The surface covered by the binder combines helices, short strands and a glycine-containing loop, with charged side chains scattered among hydrophobic ones. It belongs to a bacterial CHC2 zinc finger domain-containing protein, and the binder is a nanobody whose three variable loops are called CDR1, CDR2 and CDR3.

Target sequence: MARIPDSEIERLRVEVSLARLVEASGVKLVQRGAEMVGACPFHADDTPSLSVSVAKNLFRCFGCDAGGGPIDWMMKREGVSFRHAVELLR

Starting nanobody: EVQLQASGGGFVQPGGSLRLSCAASGYFSYYFYMGWFRQAPGKEREFVSAIRINKSRKTYYADSVKGRFTISRDNSKNTVYLQMNSLRAEDTATYYCAPSAFKPRLDDEEYYAYWGQGTQVTVSS

Folding the sequences together gives this model.
């Protein structure tokens, strides 16, 4: 199976709004300085441990090992491979 | 843009050693794992090793390299290293590093979204 072109991967990483994906998952994001914060959906979380950088289009969770860009978010949220996540984001 | 630069490859005789480096630009703190994979001509990429970064240290190795390869990190330099000892001809490959956001599949290349340029390791007598 052919690998997905690097240019398509870069396009998705830059052009798919991570903040929008995060909010579509039911996570309320609140601006906190240069980043937005919310409750991480990937672990039990009574405090906001998920941080999203709009400028970098990246997330990280201080409470668990979740982090990356929109493709990584989709892979983790849906439990799917990189290729499947790319298809879902097209 | 996330840029991953693997370096330190070269030509070495069997039994020799090399140390690979993987430097990541400005986005290092948004990932919690770095993995090394290798690919020989005509073969699929195969997992070599992974290390947890930006949190407490954890390391993972493919069975074929356990005891010979050691993965390490220097978070202050945003760099991961692979010390390769007791090299064999079958270790000849292009070595790639990639970040991962998905721990359960650290040994599966299909769960790594971004790859840097590889560095060539050639083990020959």
């Amino acid at each position: 199976m052919a690998r997905i072109p690097d240019s398509e991967i870069e396009r998705l990483r830059v052009e798919v709004s991570l903040a929008r994906l995060v909010e579509a998952s039911g996570v309320k994001l609140v601006q906190r300085g240069a980043e937005m914060v919310g409750a991480c959906p990937f672990h039990a979380d009574d405090t906001p441990s998920l941080s999203v950088s709009v400028a970098k289009n990246l997330f990280r969770c201080f409470g668990c090992d979740a982090g990356g860009g929109p493709i990584d978010w989709m892979m983790k949220r849906e439990g799917v491979s990189f290729r499947h996540a790319v298809e879902l984001l097209r | 843009e996330v840029q991953l630069q693997a370096s330190g490859g070269g030509f070495v005789q069997p039994g020799g050693s090399l140390r690979l480096s993987c430097a990541a630009s400005g986005y290092f703190s948004y990932y919690f794992y770095m993995g090394w994979f290798r690919q020989a001509p005509g073969k699929e990429r195969e997992f070599v090793s992974a290390i947890r970064i930006n949190k407490s240290r954890k390391t993972y190795y493919a069975d074929s390299v356990k005891g010979r390869f050691t993965i390490s990190r220097d978070n202050s330099k945003n760099t991961v290293y692979l010390q390769m000892n007791s090299l064999r001809a079958e270790d000849t490959a292009t070595y790639y590093c990639a970040p991962s956001a998905f721990k359960p599949r650290l040994d599966d290349e299909e769960y790594y979204a971004y790859w840097g340029q590889g560095t060539q390791v050639t083990v020959s007598s």

Numbering runs sequentially along each chain, not by an antibody scheme. Every structure and verdict on binding is a computed prediction, not a measurement. All mutations are in the binder, and each mutant is built on and compared with the best design so far.

## Mutant 1

The mutations are p.Tyr31Phe and p.Tyr33Leu in CDR1, p.Arg52Gly in CDR2 and p.Tyr111Leu in CDR3. Tyr31 hydrogen-bonds to target Asp72, Tyr33 and Arg52 engage target Asp65, and Tyr111 rests on target Met75, Val80 and Ser81.

This sequence is predicted to bind far more loosely and is set aside. No reliable pose emerges. Stripping partners from both aspartates may be costly, but no single mutation can be blamed.

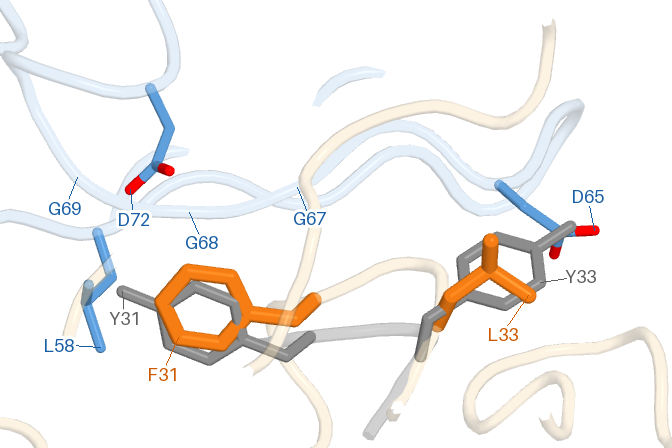
Binder p.Tyr31Phe and p.Tyr33Leu near target Asp65, Gly68 and Asp72, with old side chains gray, new ones orange and target residues blue. These views use one predicted model apiece and draw its polar contacts as dashes; only those that persist from model to model count as bonds in the text.

## Mutant 2

CDR1 receives p.Tyr27Ala and p.Tyr30Asn. Tyr27 touches target Lys56 and Leu58. Tyr30 lies across target Ser53, Lys56, Leu58, Phe59 and Arg60, hydrogen-bonding to Glu35 and, through its backbone, Gly68.

For this variant, predicted binding deteriorates sharply, and it is dropped. The model cannot place it confidently, perhaps because asparagine cannot cover the broad patch under Tyr30.

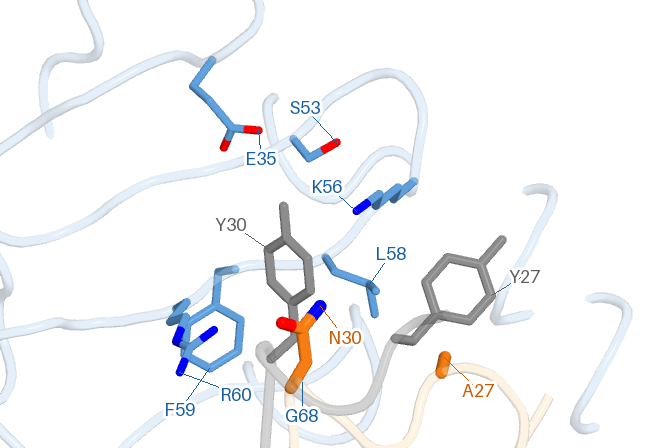
Binder p.Tyr30Asn and p.Tyr27Ala near target Lys56, Leu58 and Arg60.

## Mutant 3

This mutant combines p.Tyr30Phe, p.Lys55Gly, p.Asp107Ser and p.Glu110Asp. Tyr30's hydroxyl can reach target Glu35, while Lys55 in CDR2 engages target Asp65 and the Cys64 backbone. In CDR3, Asp107 has no stable partner and Glu110 bonds backbone to backbone with target Phe82.

Predicted binding is greatly diminished, and the starting design stands. Without a dependable pose, the lost hydroxyl and lost lysine charge are only suspects.

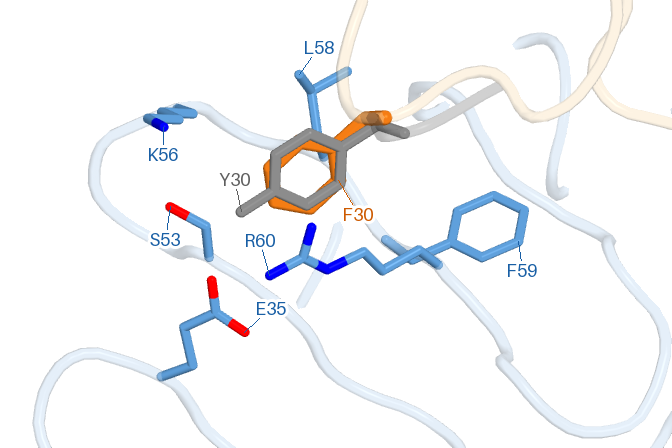
Binder p.Tyr30Phe near target Glu35, Leu58 and Arg60.

## Mutant 4

CDR3 receives p.Glu109Arg and p.Tyr111His. Glu109 makes no lasting contact, whereas Tyr111 covers target Met75, Val80 and Ser81.

The sequence is predicted to bind with about the same tightness and is not adopted. Arg109 finds no partner, and His111 keeps only target Met75. The rest of the tyrosine's packing appears dispensable here.

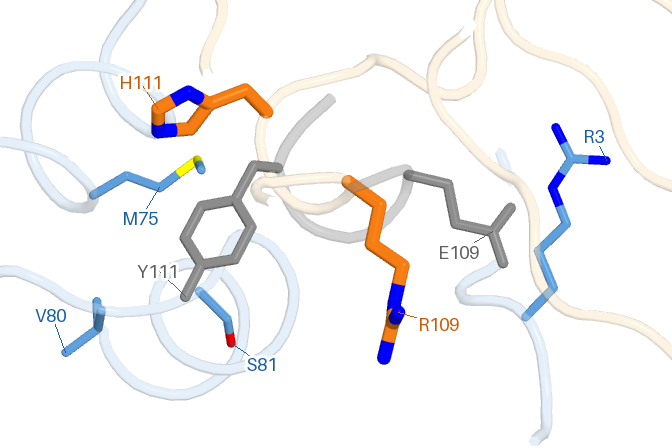
Binder p.Tyr111His and p.Glu109Arg with target Arg3, Met75, Val80 and Ser81.

## Mutant 5

The mutations p.Pro104Asp and p.Glu109Met alter CDR3 residues that have no consistent target contact.

Predicted binding improves greatly, making this the best design so far. Neither new side chain settles on the target. Elsewhere, binder Val2 gains packing on target Arg13, and binder Phe32 on target Phe62, while some CDR1 and CDR2 contacts lapse. These contacts do not explain the gain, although replacing proline may let the loop relax.

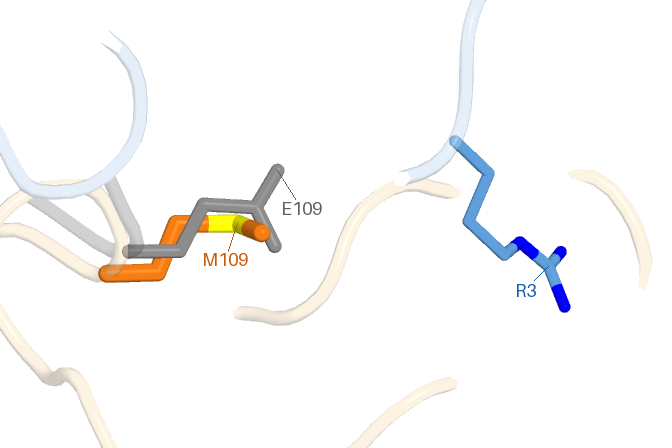
Binder p.Glu109Met with target Arg3.

## Mutant 6

Here p.Phe32Ile accompanies p.Glu110Val. Phe32 in CDR1 nestles against target Arg60, Cys61, Phe62, Asp65 and Ala66, and Glu110 bonds to the target Phe82 backbone.

Computed binding is greatly diminished, and both mutations are discarded. No convincing pose remains. Branched isoleucine may fit poorly where a flat ring lies, though valine could also disturb CDR3.

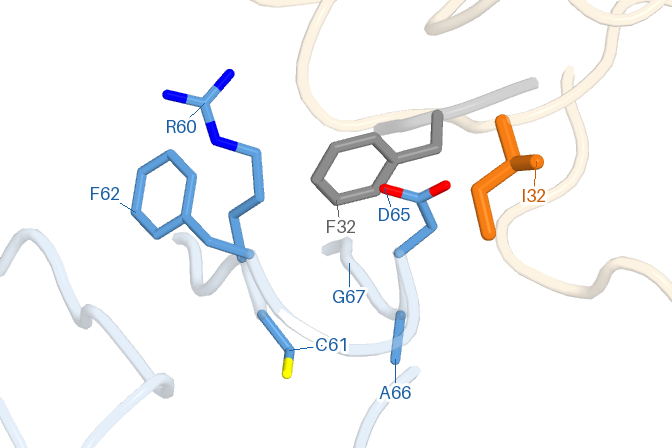
Binder p.Phe32Ile near target Arg60, Phe62 and Asp65.

## Mutant 7

The mutations are p.Gly26Gln, p.Tyr31Gln, p.Phe32Ile and p.Tyr114Asp. Gly26 grazes target Lys56 and Leu58, Tyr31 covers target Gly67, Gly68 and Asp72, and Phe32 sits beside target Phe62. Tyr114 in CDR3 leans on target Ile9 and Arg13.

This sequence is expected to bind far more loosely and is not kept. Its placement is uncertain, plausibly because so much aromatic surface disappears at once.

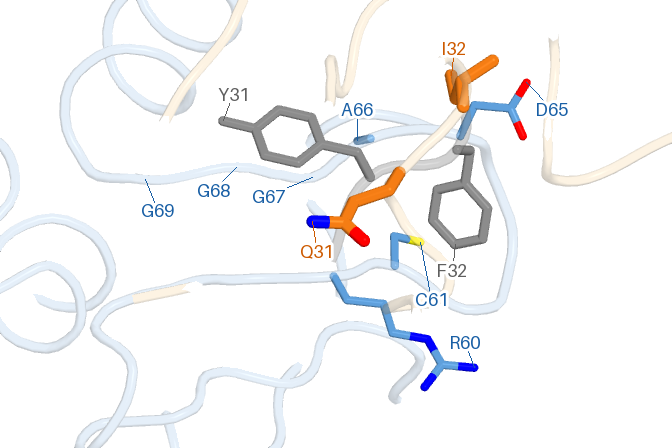
Binder p.Phe32Ile and p.Tyr31Gln near target Arg60, Asp65 and Gly68.

## Mutant 8

This mutant carries p.Ser29Asp, p.Asn54Arg, p.Glu110Asp and p.Ala113Ser. Ser29 in CDR1 has a backbone-mediated bond with target Arg60, and Asn54 in CDR2 has no regular partner. Glu110 bonds to the target Phe82 backbone, while Ala113 touches target Ile71 and Phe82.

Binding probably improves, and this becomes the best design so far. Asp29 adds a salt bridge to target Arg60, Asp110 keeps the backbone bond, and Ser113 hydrogen-bonds to target Asp72 and Arg13. These polar pairings may outweigh the like charge that Arg54 brings near target Arg60.

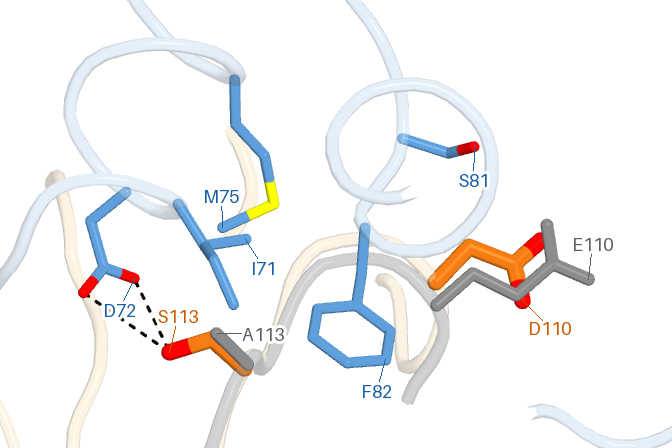
Binder p.Ala113Ser and p.Glu110Asp near target Ile71, Asp72 and Phe82.

## Mutant 9

The mutations are p.Tyr33Trp, p.Arg54Glu, p.Lys103Leu and p.Ser113Asn. Tyr33 bonds to target Asp65, Arg54 lies near target Arg60, Lys103 in CDR3 brushes target Cys64 and Asp65, and Ser113 bonds to target Asp72 and Arg13.

Predicted binding is diminished, so the mutant is dropped. Trp33 and Asn113 preserve their predecessors' bonds, Glu54 removes the like-charge pairing, and Leu103 only skims target Cys64. The contacts offer little explanation, although binder Tyr30 and Phe32 lose some packing.

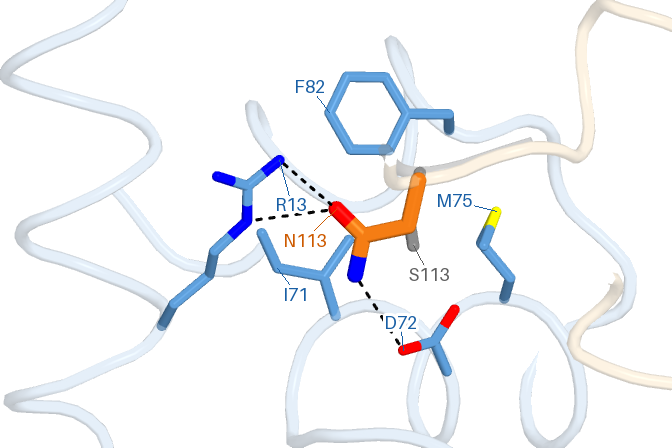
Binder p.Ser113Asn near target Arg13, Asp72 and Phe82.

## Mutant 10

This mutant combines p.Tyr27Phe, p.Arg52Thr, p.Asp104Tyr and p.Ser113Ala. Tyr27 touches target Lys56 and Leu58, and Arg52 pairs with target Asp65. Asp104 by now forms a salt bridge with target Lys76, while Ser113 bonds to target Asp72 and Arg13.

The sequence is predicted to bind much more loosely and is discarded. The pose shifts, bringing Phe27 onto target Arg13. Thr52 and Tyr104 lack partners, and Ala113 only packs, so the combined loss of polar links is a likely cause.

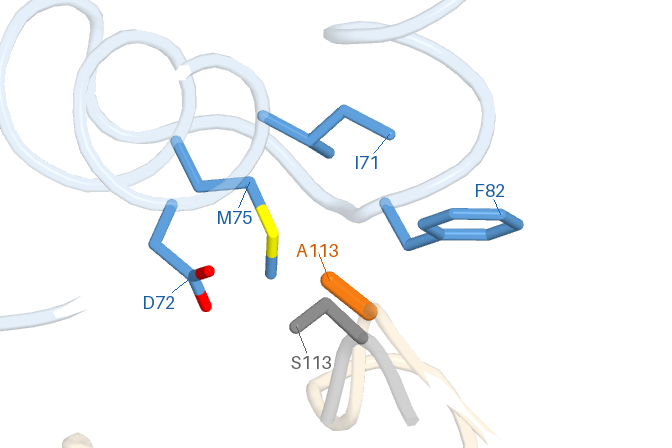
Binder p.Ser113Ala near target Ile71, Asp72 and Phe82.

## Mutant 11

CDR3 receives p.Ala101Ser and the reversion p.Asp110Glu. Ala101 rests on target Asp72 and bonds to the Gly67 backbone, while Asp110 bonds to the target Phe82 backbone.

For this variant, binding probably deteriorates, and it is not retained. Glu110 keeps its bond, and Ser101 bonds to target Gly67 but leaves Asp72. Binder Asp104 also loses target Lys76, suggesting that small changes can reseat this loop.

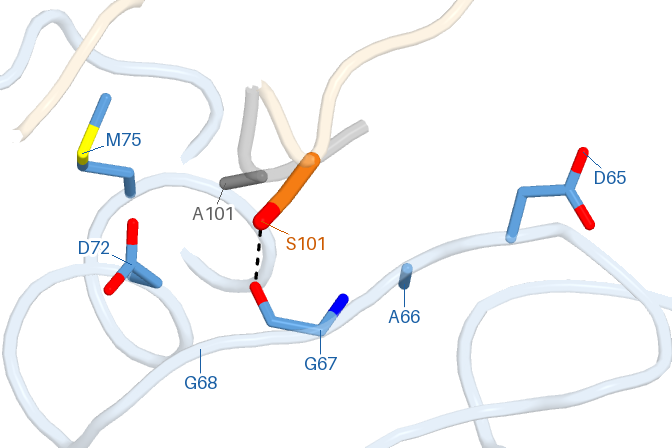
Binder p.Ala101Ser near target Gly67, Gly68 and Asp72.

## Mutant 12

CDR1 receives p.Tyr30Lys and p.Phe32Tyr. Tyr30 spans the target patch around Leu58, and Phe32 lies against target Arg60, Cys61, Phe62, Asp65 and Ala66.

Modelled binding is greatly diminished, and neither mutation is kept. No trustworthy pose results. Lysine would put positive charge near target Lys56 and Arg60, and the added hydroxyl may crowd Phe32's site.

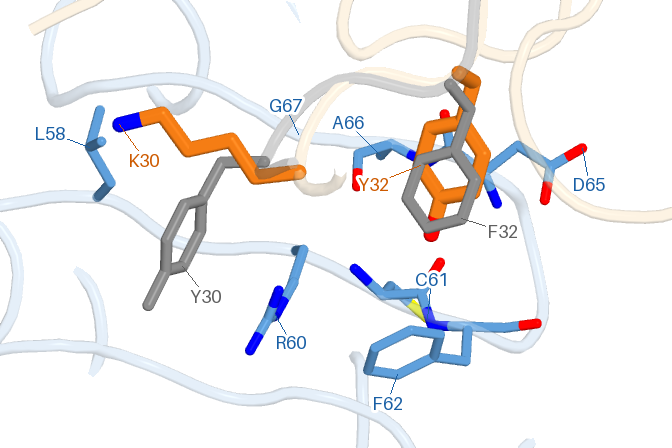
Binder p.Tyr30Lys and p.Phe32Tyr, overlaid on the earlier pose, near target Leu58, Arg60 and Phe62.

## Mutant 13

The mutations are p.Tyr27Phe and p.Asp110Asn. Tyr27 contacts target Lys56 and Leu58, and Asp110 holds the target Phe82 backbone.

The sequence is predicted to bind about as tightly, leaving the best design so far unchanged. Phe27 merely brushes target Leu58, while Asn110 keeps the backbone bond, which needs no charge. The salt bridges of binder Asp29 and Asp104 lapse, so neither seems indispensable.

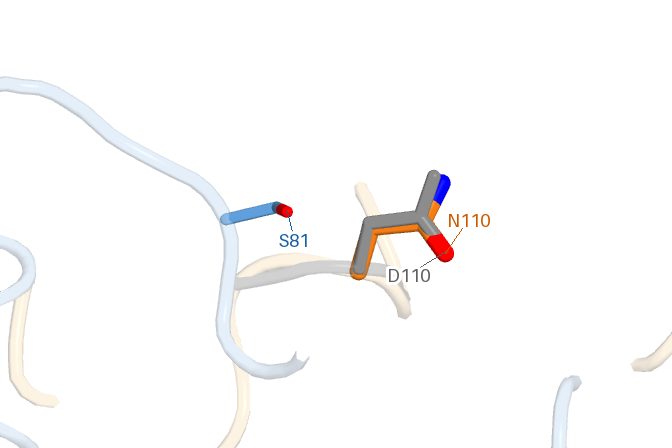
Binder p.Asp110Asn beside target Ser81.

## Mutant 14

Here p.Tyr31Phe accompanies p.Asp104Gly. Tyr31 lies on target Gly67 and Gly68, and Asp104 pairs with target Lys76.

Predicted binding deteriorates steeply, and the mutant is set aside. Phe31 retains only target Gly68, Gly104 has no partner, and binder Phe32 loses target Arg60 and Phe62. Either the missing hydroxyl or a more flexible CDR3 could unsettle the neighboring packing.

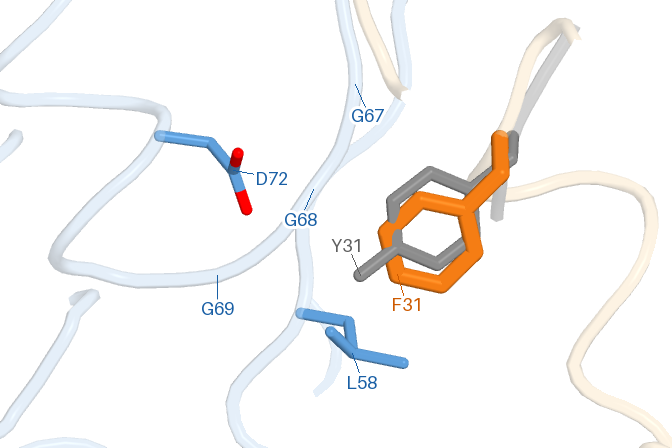
Binder p.Tyr31Phe near target Gly67, Gly68 and Asp72.

## Mutant 15

The mutations are p.Phe32Tyr and p.Arg52Tyr. Phe32 packs along target residues Arg60 to Phe62, Asp65 and Ala66, while Arg52 forms a salt bridge with target Asp65.

Computed binding is greatly diminished, so both are discarded. Tyr32 bonds to the target Cys61 backbone but stops packing on Arg60 and Phe62. Tyr52 hydrogen-bonds to target Asp65, and binder Asp29 loses target Arg60. The new bonds apparently fail to repay the lost packing and charge pairing.

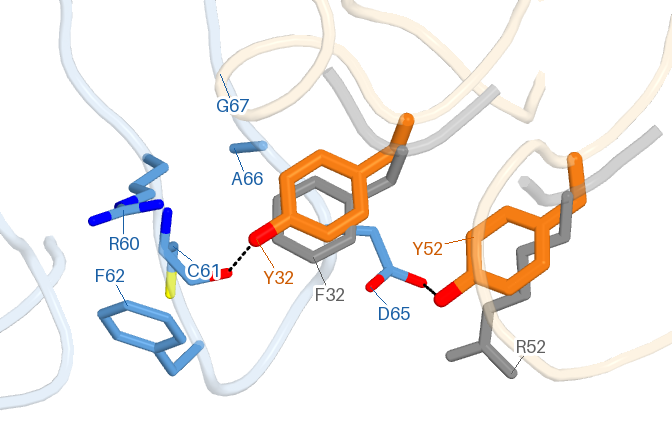
Binder p.Phe32Tyr and p.Arg52Tyr near target Arg60, Cys61 and Asp65.

## Mutant 16

CDR1 receives p.Tyr27Leu and p.Tyr33Gly. Tyr27 touches target Lys56 and Leu58, while Tyr33 packs against and bonds to target Asp65.

This sequence is predicted to bind more tightly and becomes the best design so far. Leu27 only grazes target Leu58, and Gly33 has no lasting contact. The pose shifts, however, bringing binder Val2, Asp29 and Tyr31 against target Lys56, Arg60 and Leu58, respectively. Removing bulk may permit a better overall fit.

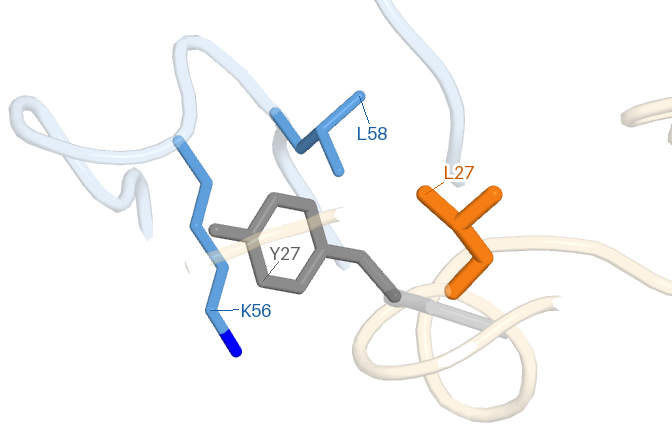
Binder p.Tyr27Leu near target Lys56 and Leu58.

## Mutant 17

The mutations are p.Asp29Leu and p.Tyr114Asp. Asp29 packs and pairs with target Arg60, and Tyr114 rests on target Arg13.

For this variant, predicted binding deteriorates severely, and it is dropped. No credible pose is found. Leucine cannot form the salt bridge, and aspartate trades a ring for negative charge near target Glu10, so either may contribute.

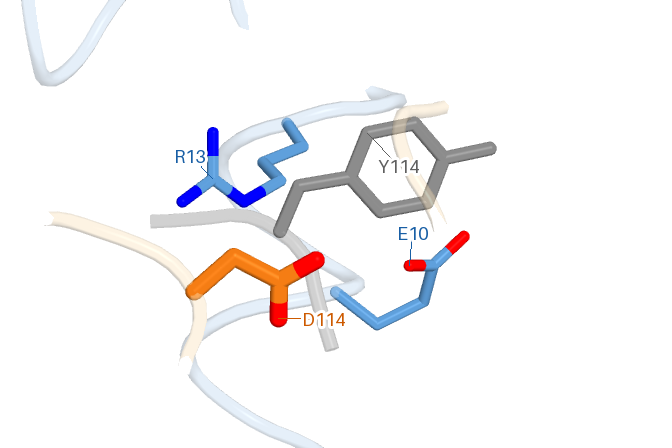
Binder p.Tyr114Asp near target Glu10 and Arg13.

## What the predictions favor

The best design overall is mutant 16, which has a confidently modelled interface and is predicted to bind far better than the start. It carries p.Tyr27Leu, p.Ser29Asp, p.Tyr33Gly, p.Asn54Arg, p.Pro104Asp, p.Glu109Met, p.Glu110Asp and p.Ala113Ser.

Final nanobody: EVQLQASGGGFVQPGGSLRLSCAASGLFDYYFGMGWFRQAPGKEREFVSAIRIRKSRKTYYADSVKGRFTISRDNSKNTVYLQMNSLRAEDTATYYCAPSAFKDRLDDMDYYSYWGQGTQVTVSS

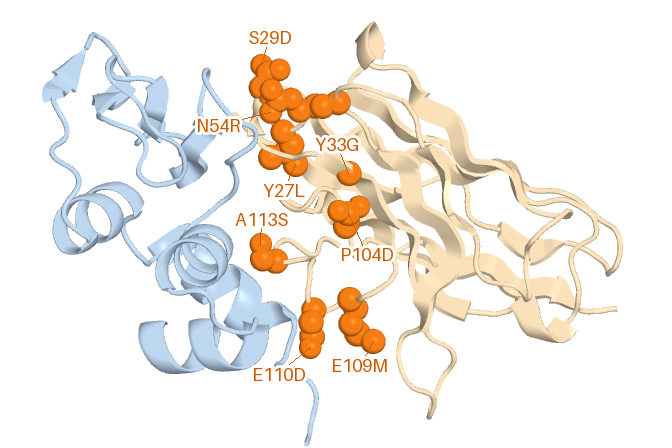
The final complex, with the target pale blue, the binder pale orange and side chains differing from the start as orange spheres.

The predictions favor an aromatic core in CDR1: Tyr30 across target Lys56 to Arg60, Tyr31 on target Leu58 and Gly68, and Phe32 against target Asp65. In CDR3, Tyr114 covers target Arg13. Every mutant altering one of these rings fares far worse, although always alongside other mutations.

Around this core, the models favor complementary charge, with Asp29 facing target Arg60 and Lys55 and Lys103 facing target Asp65. CDR3 suits small side chains beside target Asp72, namely Ala101 and hydrogen-bonding Ser113. Binder Phe102 rests on target Met75 and Lys76, Met109 on target Arg3, Asp110 on target Phe82, and framework Trp115 on target Asp6 and Ile9. Binder positions 27 and 33 can do without rings, at least when changed together.

The predictions argue against even conservative swaps at binder positions 30 to 32, and against aspartate at 114. They also counsel keeping Arg52 and Asp104, whose replacements appear only in much poorer mutants, even though neither has a steady contact in the final model.